# Mutations in a nanobody against the molybdopterin synthase sulfur carrier subunit

The starting design is a 123-residue nanobody (VHH) that uses both its CDR loops and its framework to sit against the molybdopterin synthase sulfur carrier subunit from Bacteroidota. All structures and outcomes here are computed, so the binding comparisons describe predicted interfaces, untested by experiment.

Target sequence: MKILVFGQLTDIFGDSFVRMRDIPDTDTMVKRLEENYPALKKMKYLIAIDKEIVRENTLLSESCEISLLPPFSGG

Starting design: DVQLVESGGGLVQPGGSLRLSCAASGFTIIRHAMGWFRQAPGKEREFIGAIMPGAGETFYAVSVKGRFTISRDNSKNTLYLQMNSLRPEDTAVYYCAAYIKDEDRPGEYYTYWGQGTLVTVSS

In silico complex, binder last:
């Protein structure tokens, strides 16, 4: 599955997207991203599924459009 | 000097529509992520939606998806929030926000807020 990346997050991944396999939910996605890209642990970011911001663990499917967004407020 | 000024708030009946404007100065809106937030009395500030720099992809909170639309007019340096199918629970002060990169300190970002515009949805 393809994870779109926006704003300053592109500096961490070196591209406007990252590909990952066999990711059942957003908690697992975050864990694997932070393992592969440790700099992400020091950043705030938002997760969107199909253009909708999610704030709780969300199931993923191959049809989901996944996006990582910079935060709009520090609090 | 970064400034955001919201306008267009008012009283509207349930099911009605309203368009909010956020006039920006001191920066160019196409270069920055921008968003809309709202705060009802006694509640925490709620994220409504955002628009990304450049191509302008938009993202929404579940509570407003399908009813609210974010757009911008780059020639007027103005962000818009079109609100349709309004409900009493949409009553709040609406704020525009900008996430602005510090040109002199790479990697640093600041969030700027407008003063807000009141929207009241009531019969």
């Amino acid at each position: 599955m393809k994870i779109l990346v926006f704003g300053q997050l592109t500096d961490i991944f070196g591209d406007s997207f990252v590909r990952m396999r066999d990711i059942p939910d957003t908690d697992t996605m975050v864990k694997r991203l932070e393992e592969n890209y440790p700099a992400l642990k020091k950043m705030k970011y938002l997760i969107a599924i199909d253009k909708e911001i999610v704030r709780e663990n969300t199931l993923l499917s191959e049809s989901c459009e996944i996006s990582l967004l910079p935060p709009f407020s520090g609090g | 000097d970064v400034q955001l000024v919201e306008s267009g708030g008012g009283l509207v009946q349930p099911g009605g529509s309203l368009r909010l404007s956020c006039a920006a100065s001191g920066f160019t809106i196409i270069r920055h992520a921008m968003g809309w937030f709202r705060q009802a009395p006694g509640k925490e500030r709620e994220f409504i939606g955002a628009i990304m720099p450049g191509a302008g992809e938009t993202f929404y909170a579940v509570s407003v998806k399908g009813r609210f639309t974010i757009s911008r007019d780059n020639s007027k340096n103005t962000l818009y929030l079109q609100m349709n199918s309004l409900r009493p629970e949409d009553t709040a002060v609406y704020y525009c926000a900008a996430y602005i990169k510090d040109e002199d300190r790479p990697g640093e970002y600041y969030t700027y807020w407008g003063q807000g515009t009141l929207v009241t949805v009531s019969s």

Numbering is sequential along each chain, not an antibody scheme. Residues belong to the binder unless marked as the target's.

A33, F37, F47, A50, M52 and Y99 surround target F72, in the target's C-terminal tail. F59 lies against a largely hydrophobic patch nearby. Y60 forms backbone-to-backbone hydrogen bonds with target K51 and I53, K65 makes a salt bridge with target E52, and Y99 and Y109 hydrogen-bond to target Q8.

## F59D + T111V

F59 in CDR2 rests against target F6, A48, K51, S67 and L69, while T111 in CDR3 grazes target S73. Predicted binding is weaker, and the starting design remains the running best. The mutant cannot be placed reliably, plausibly because aspartate brings a charge onto a hydrophobic surface, though T111V may contribute.

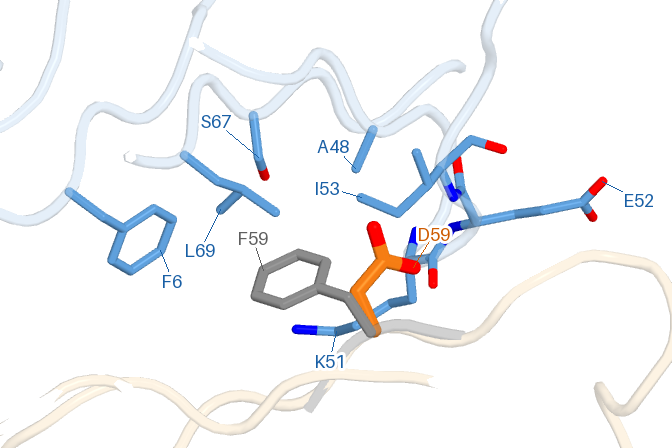
F59D laid onto the earlier pose, with the old side chain gray, the new one orange and target residues, including F6, A48 and L69, blue. The close-ups each come from a single predicted structure, whose polar contacts are dashed; the text goes by what most predictions agree on, which may be fewer bonds.

## E57P + Y109F

E57 in CDR2 touches target F6, and Y109 in CDR3 leans on target Q8 and hydrogen-bonds to it. Predicted binding is essentially unchanged, and neither mutation is kept. P57 contacts target F6 and K51, while F109 stays against target Q8 without the hydrogen bond. The tyrosine hydroxyl seems dispensable here, unless the two changes offset each other.

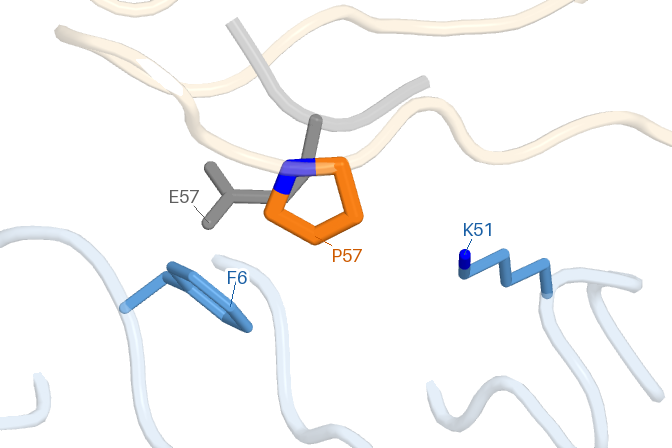
E57P beside target F6 and K51.

## A33L + T111Y

A33 in CDR1 sits against target F72, and T111 just reaches target S73. This mutant is a poorer predicted binder than the start and is dropped. It has no well-defined pose. Both side chains grow, so either could crowd the target's tail.

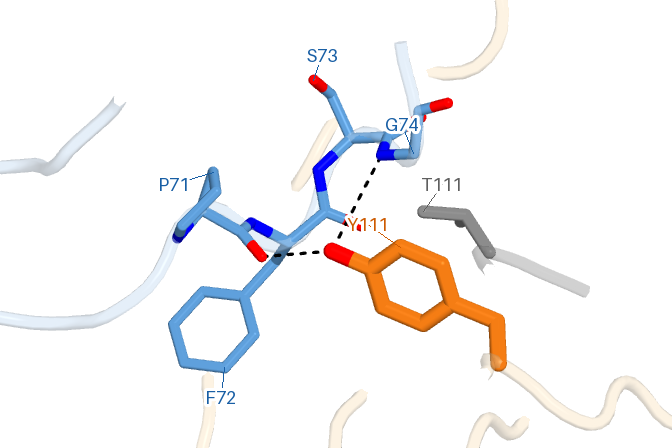
T111Y alongside target P71, F72, S73 and G74.

## E57M + Y99R

E57 contacts only target F6. Y99 in CDR3 hydrogen-bonds to target Q8 and lies along target P70, P71 and F72. Predicted binding is stronger, making this mutant the running best.

M57 reaches target L4, F6, K51 and E65. R99 keeps the bond to target Q8 and adds one to the backbone of target P71, while M52 loses contact with target F72. Methionine probably suits the hydrophobic surface better than glutamate, and arginine is a good donor to backbone carbonyls, but their shares in the gain cannot be separated here.

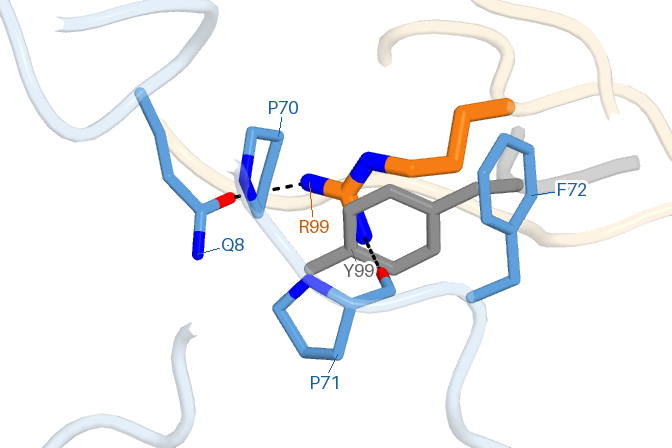
Y99R with target Q8, P70, P71 and F72.

## R31N + K101R

Neither R31 in CDR1 nor K101 in CDR3 touches the target consistently. The mutant is a better predicted binder, and both mutations join E57M + Y99R in the running best. The new residues make no lasting contact either, so the contacts leave this gain unexplained.

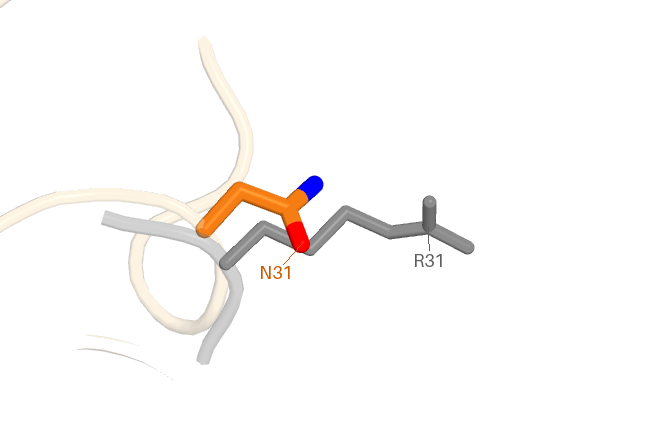
R31N, with no target residue close enough to draw.

## A33W + T111L

In the running best, A33 only brushes target F72, while T111 rests on that residue and hydrogen-bonds to the backbone of target S73. Predicted binding is much weaker, and the pair is discarded. No reliable pose emerges. Tryptophan may take up room that target F72 needs, and leucine lacks threonine's hydroxyl, so either could be responsible.

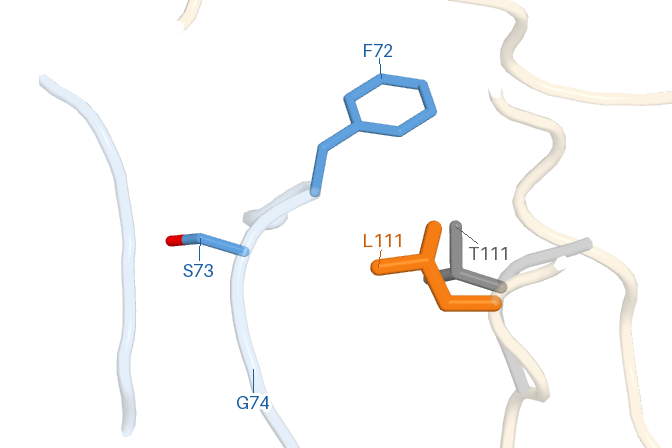
T111L next to target F72, S73 and G74.

## G35L + F59R

G35 in CDR1 is just within reach of target F72, and F59 covers the patch around target F6, A48 and L69. The result is a far poorer predicted binder, so the running best stands. Its placement is uncertain. Leucine could intrude on target F72, while arginine puts a charge where a nonpolar ring sat.

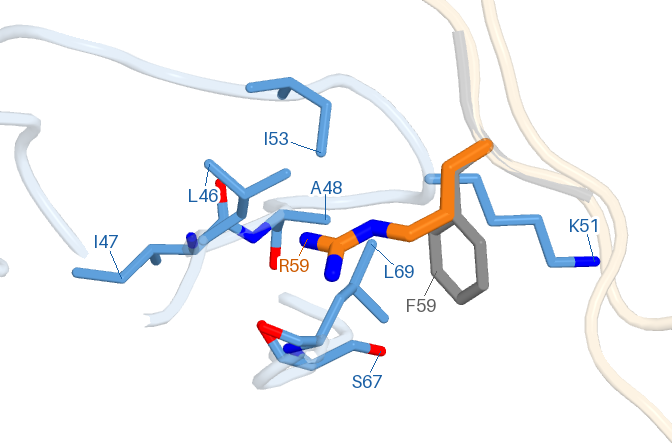
F59R laid onto the earlier pose, near target A48, K51, I53 and L69.

## F59N + G107M

F59 spans the same patch, and G107 in CDR3 makes glancing contact with target Q8. Predicted binding is far weaker, and neither change is kept. The mutant finds no dependable pose. A small polar amide probably replaces the ring poorly, although the effect of M107 is unknown.

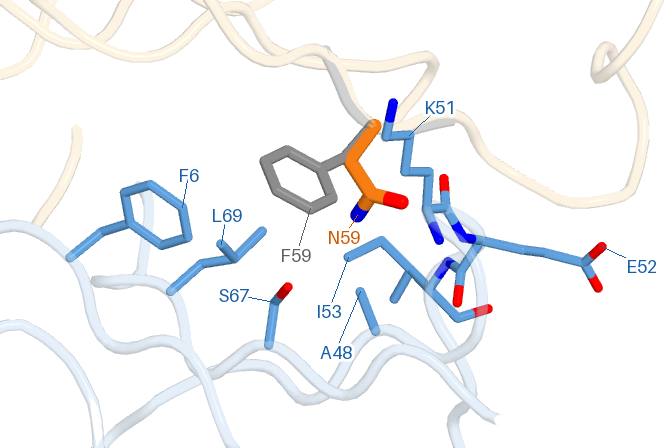
F59N laid onto the earlier pose, among target F6, A48, K51 and L69.

## G35W + T58Y

G35 lies at the edge of target F72, and T58 in CDR2 skims target K51. This pair gives a much poorer predicted binder and is set aside. There is no trustworthy pose to inspect. Tryptophan in place of glycine plausibly blocks the space for target F72, but T58Y adds bulk too.

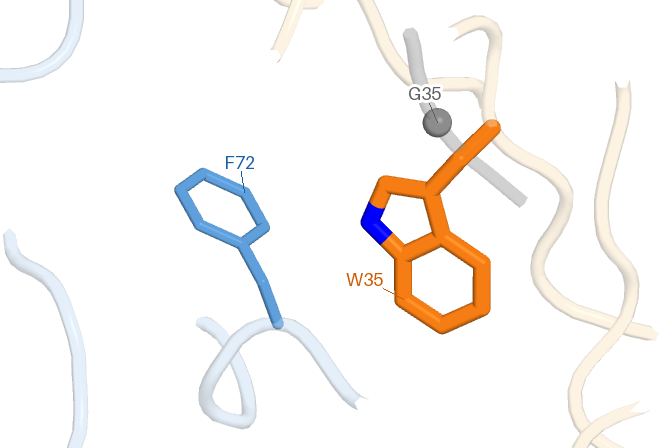
G35W beside target F72.

## T58E + R99Y

T58 lightly touches target K51. R99 hydrogen-bonds to target Q8 and the target P71 backbone, and contacts target P70 and F72. Predicted binding is weaker, leaving the running best unchanged.

E58 forms no salt bridge with target K51 despite the opposite charge. Y99 keeps the bond to target Q8 but not the backbone bond. Elsewhere, F47 gains contact with target L46 and T111 loses its bond to target S73. A looser hold on the tail's backbone is a likely cause.

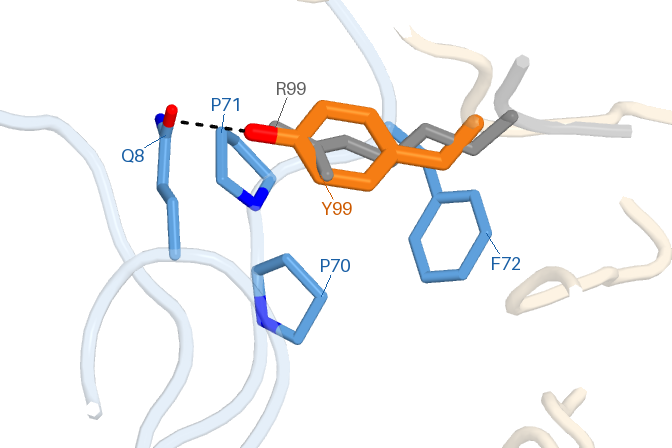
R99Y with target Q8, P70, P71 and F72.

## G35Y + F59A

G35 scarcely meets target F72, whereas F59 presses against target F6, A48, K51, S67 and L69. The mutant is a far poorer predicted binder and is not retained. Its pose is unresolved. Alanine would leave the patch largely uncovered and tyrosine could crowd target F72, and either might suffice.

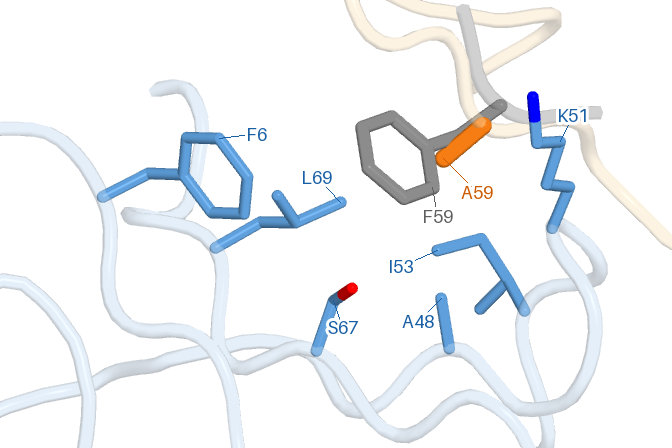
F59A facing target F6, A48, S67 and L69.

## Y109L

Y109 lies against target Q8 in the running best. With this single mutation, predicted binding is much weaker, so tyrosine stays.

L109 hardly reaches target Q8. R99 also loses its hydrogen bonds to target Q8 and P71, and T111 its bond to target S73. Since phenylalanine is tolerated in E57P + Y109F, the aromatic ring may help hold CDR3 in shape for its neighbours' contacts.

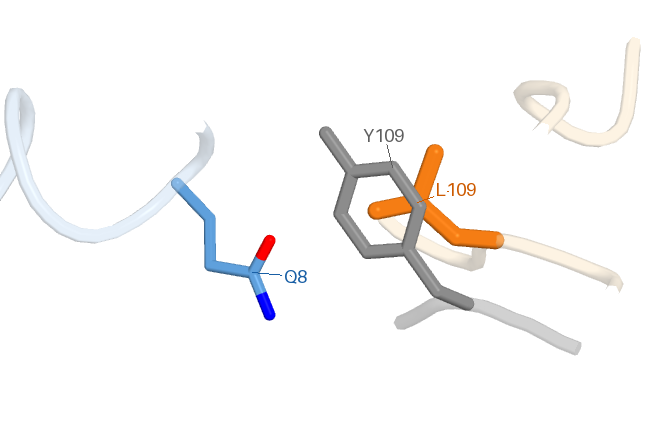
Y109L next to target Q8.

## R99Y + T111N

R99 bonds to target Q8 and the target P71 backbone, T111 bonds to the target S73 backbone, and both touch target F72. This is a poorer predicted binder, and the running best holds.

N111 preserves threonine's contacts and also rests against target S73, while Y99 again lacks the bond to target P71. Two losses with different partner mutations suggest that arginine is preferable to tyrosine at 99, although neither isolates it.

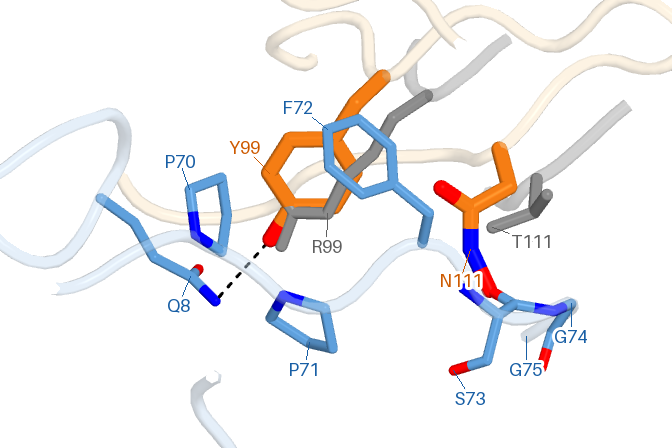
R99Y + T111N with target Q8 and the target's tail from P70 to G75.

## F59R

F59, in contact with target F6, A48, K51, S67 and L69, now changes alone. Predicted binding is far weaker, and phenylalanine is retained. The mutant has no settled pose, so F59R is disruptive even without G35L. Arginine is probably costly to bury on this patch, especially beside the positive charge of target K51.

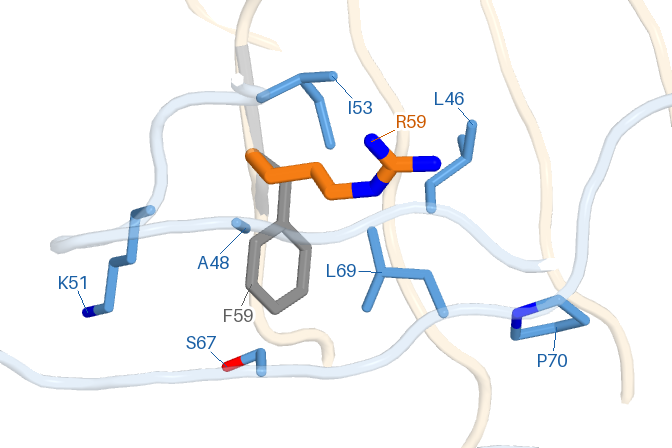
F59R laid onto the earlier pose, near target A48, K51, S67 and L69.

## A33P

A33 makes only marginal contact with target F72. The mutant is a far better predicted binder and becomes the running best.

P33 fits against target P70 and F72. F47 gains contact with target L46, M52 with target L69, and R101 forms a salt bridge with target D11. M57 lets go of target K51, and T111 loses its bond to target S73. Proline's compact ring probably adds nonpolar surface without the reach of leucine or tryptophan, and its restricted backbone may help reseat the wider interface.

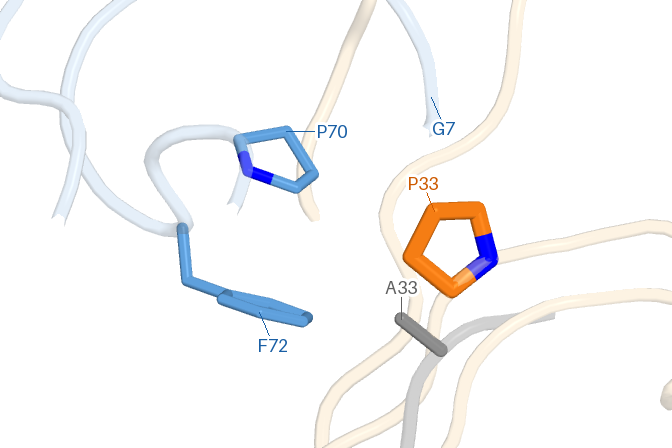
A33P with target G7, P70 and F72.

## G35Q + F59W

G35 borders target F72, and F59 still covers the patch around target F6 and L69. Against the new running best, predicted binding is much weaker, and both mutations are dropped. No convincing pose is found. Tryptophan may be too large despite being aromatic, or glutamine may obstruct target F72.

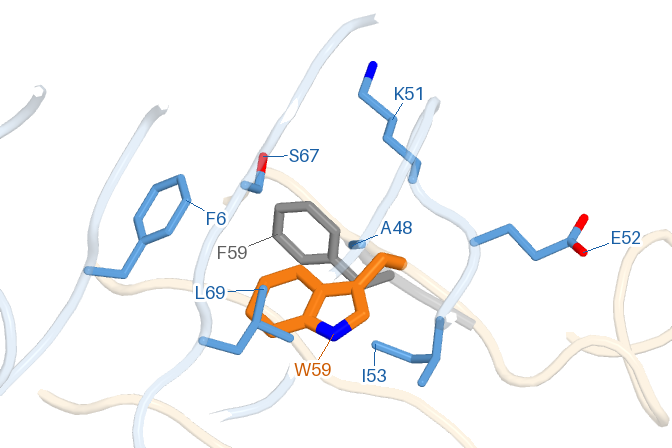
F59W laid onto the earlier pose, among target F6, A48, K51 and L69.

## M57Y + R99W

M57 lies on target L4 and F6. R99 touches target F72 and hydrogen-bonds to target Q8 and the backbone of target P71 and G74. The pair makes a much poorer predicted binder and is not carried forward.

Y57 keeps methionine's contacts, but W99 retains only target F72. F47 and M52 pick up target F72 and W113 reaches target G74, while P33, F47 and M52 lose target P70, L46 and L69 respectively. The missing arginine hydrogen bonds are the likeliest explanation, though M57Y may play a part.

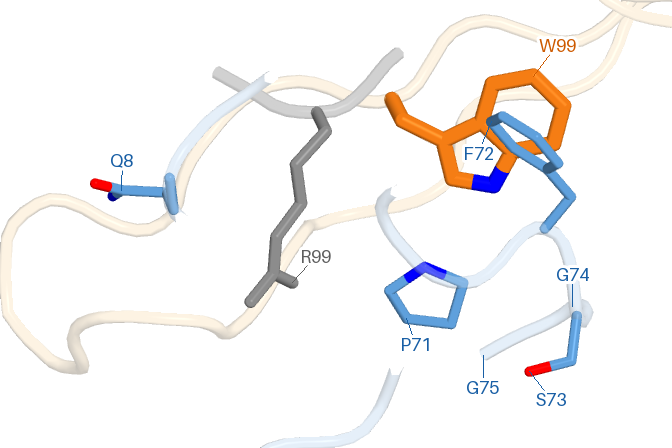
R99W beside target Q8, P71, F72 and G74.

## A50S + R101N

A50 in CDR2 sits against target F72, and R101 forms the salt bridge with target D11. Predicted binding is far weaker, so the running best is unchanged. The mutant cannot be positioned with confidence. Serine brings a hydroxyl into a nonpolar pocket and asparagine cannot form a salt bridge, so both may cost something.

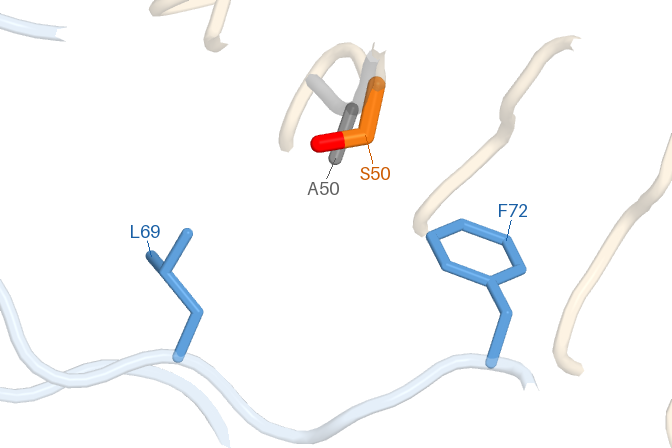
A50S near target L69 and F72.

## The best design: R31N + A33P + E57M + Y99R + K101R

The design reached with A33P is the best overall. It has a confidently modelled interface and is a far better predicted binder than the start.

Final sequence: DVQLVESGGGLVQPGGSLRLSCAASGFTIINHPMGWFRQAPGKEREFIGAIMPGAGMTFYAVSVKGRFTISRDNSKNTLYLQMNSLRPEDTAVYYCAARIRDEDRPGEYYTYWGQGTLVTVSS

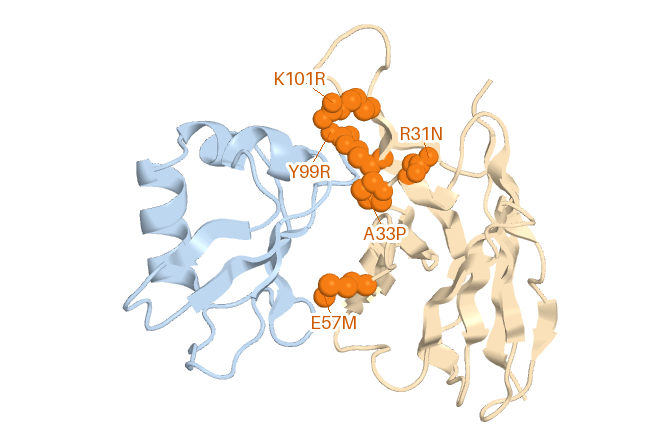
The whole final complex, with the target pale blue, the binder pale orange and the side chains that differ from the start as orange spheres.

## What this target wants from a binder

The predictions favor a snug, largely nonpolar pocket for target F72, lined by P33, F37 and A50 and flanked by R99 and T111. Proline at 33 is the one gain traced to a single mutation. Leucine or tryptophan there, and every tested replacement of G35, accompany weaker predicted binding, though always alongside another mutation.

On the patch around target F6, A48 and L69, they favor phenylalanine at 59, supported by methionines at 52 and 57. Every mutant lacking F59 loses a reliable pose, although only arginine is tested alone. Framework residues hold the adjoining edge, with the Y60 backbone paired to target K51 and I53, and K65 to target E52.

In CDR3, they favor arginine at 99 to bond with target Q8 and the tail's backbone, arginine at 101 to meet target D11, and an aromatic ring at 109. The changes to avoid are those likely to crowd target F72, uncover or charge the patch beneath F59, or remove the hydrogen bonds of R99 or the ring at 109.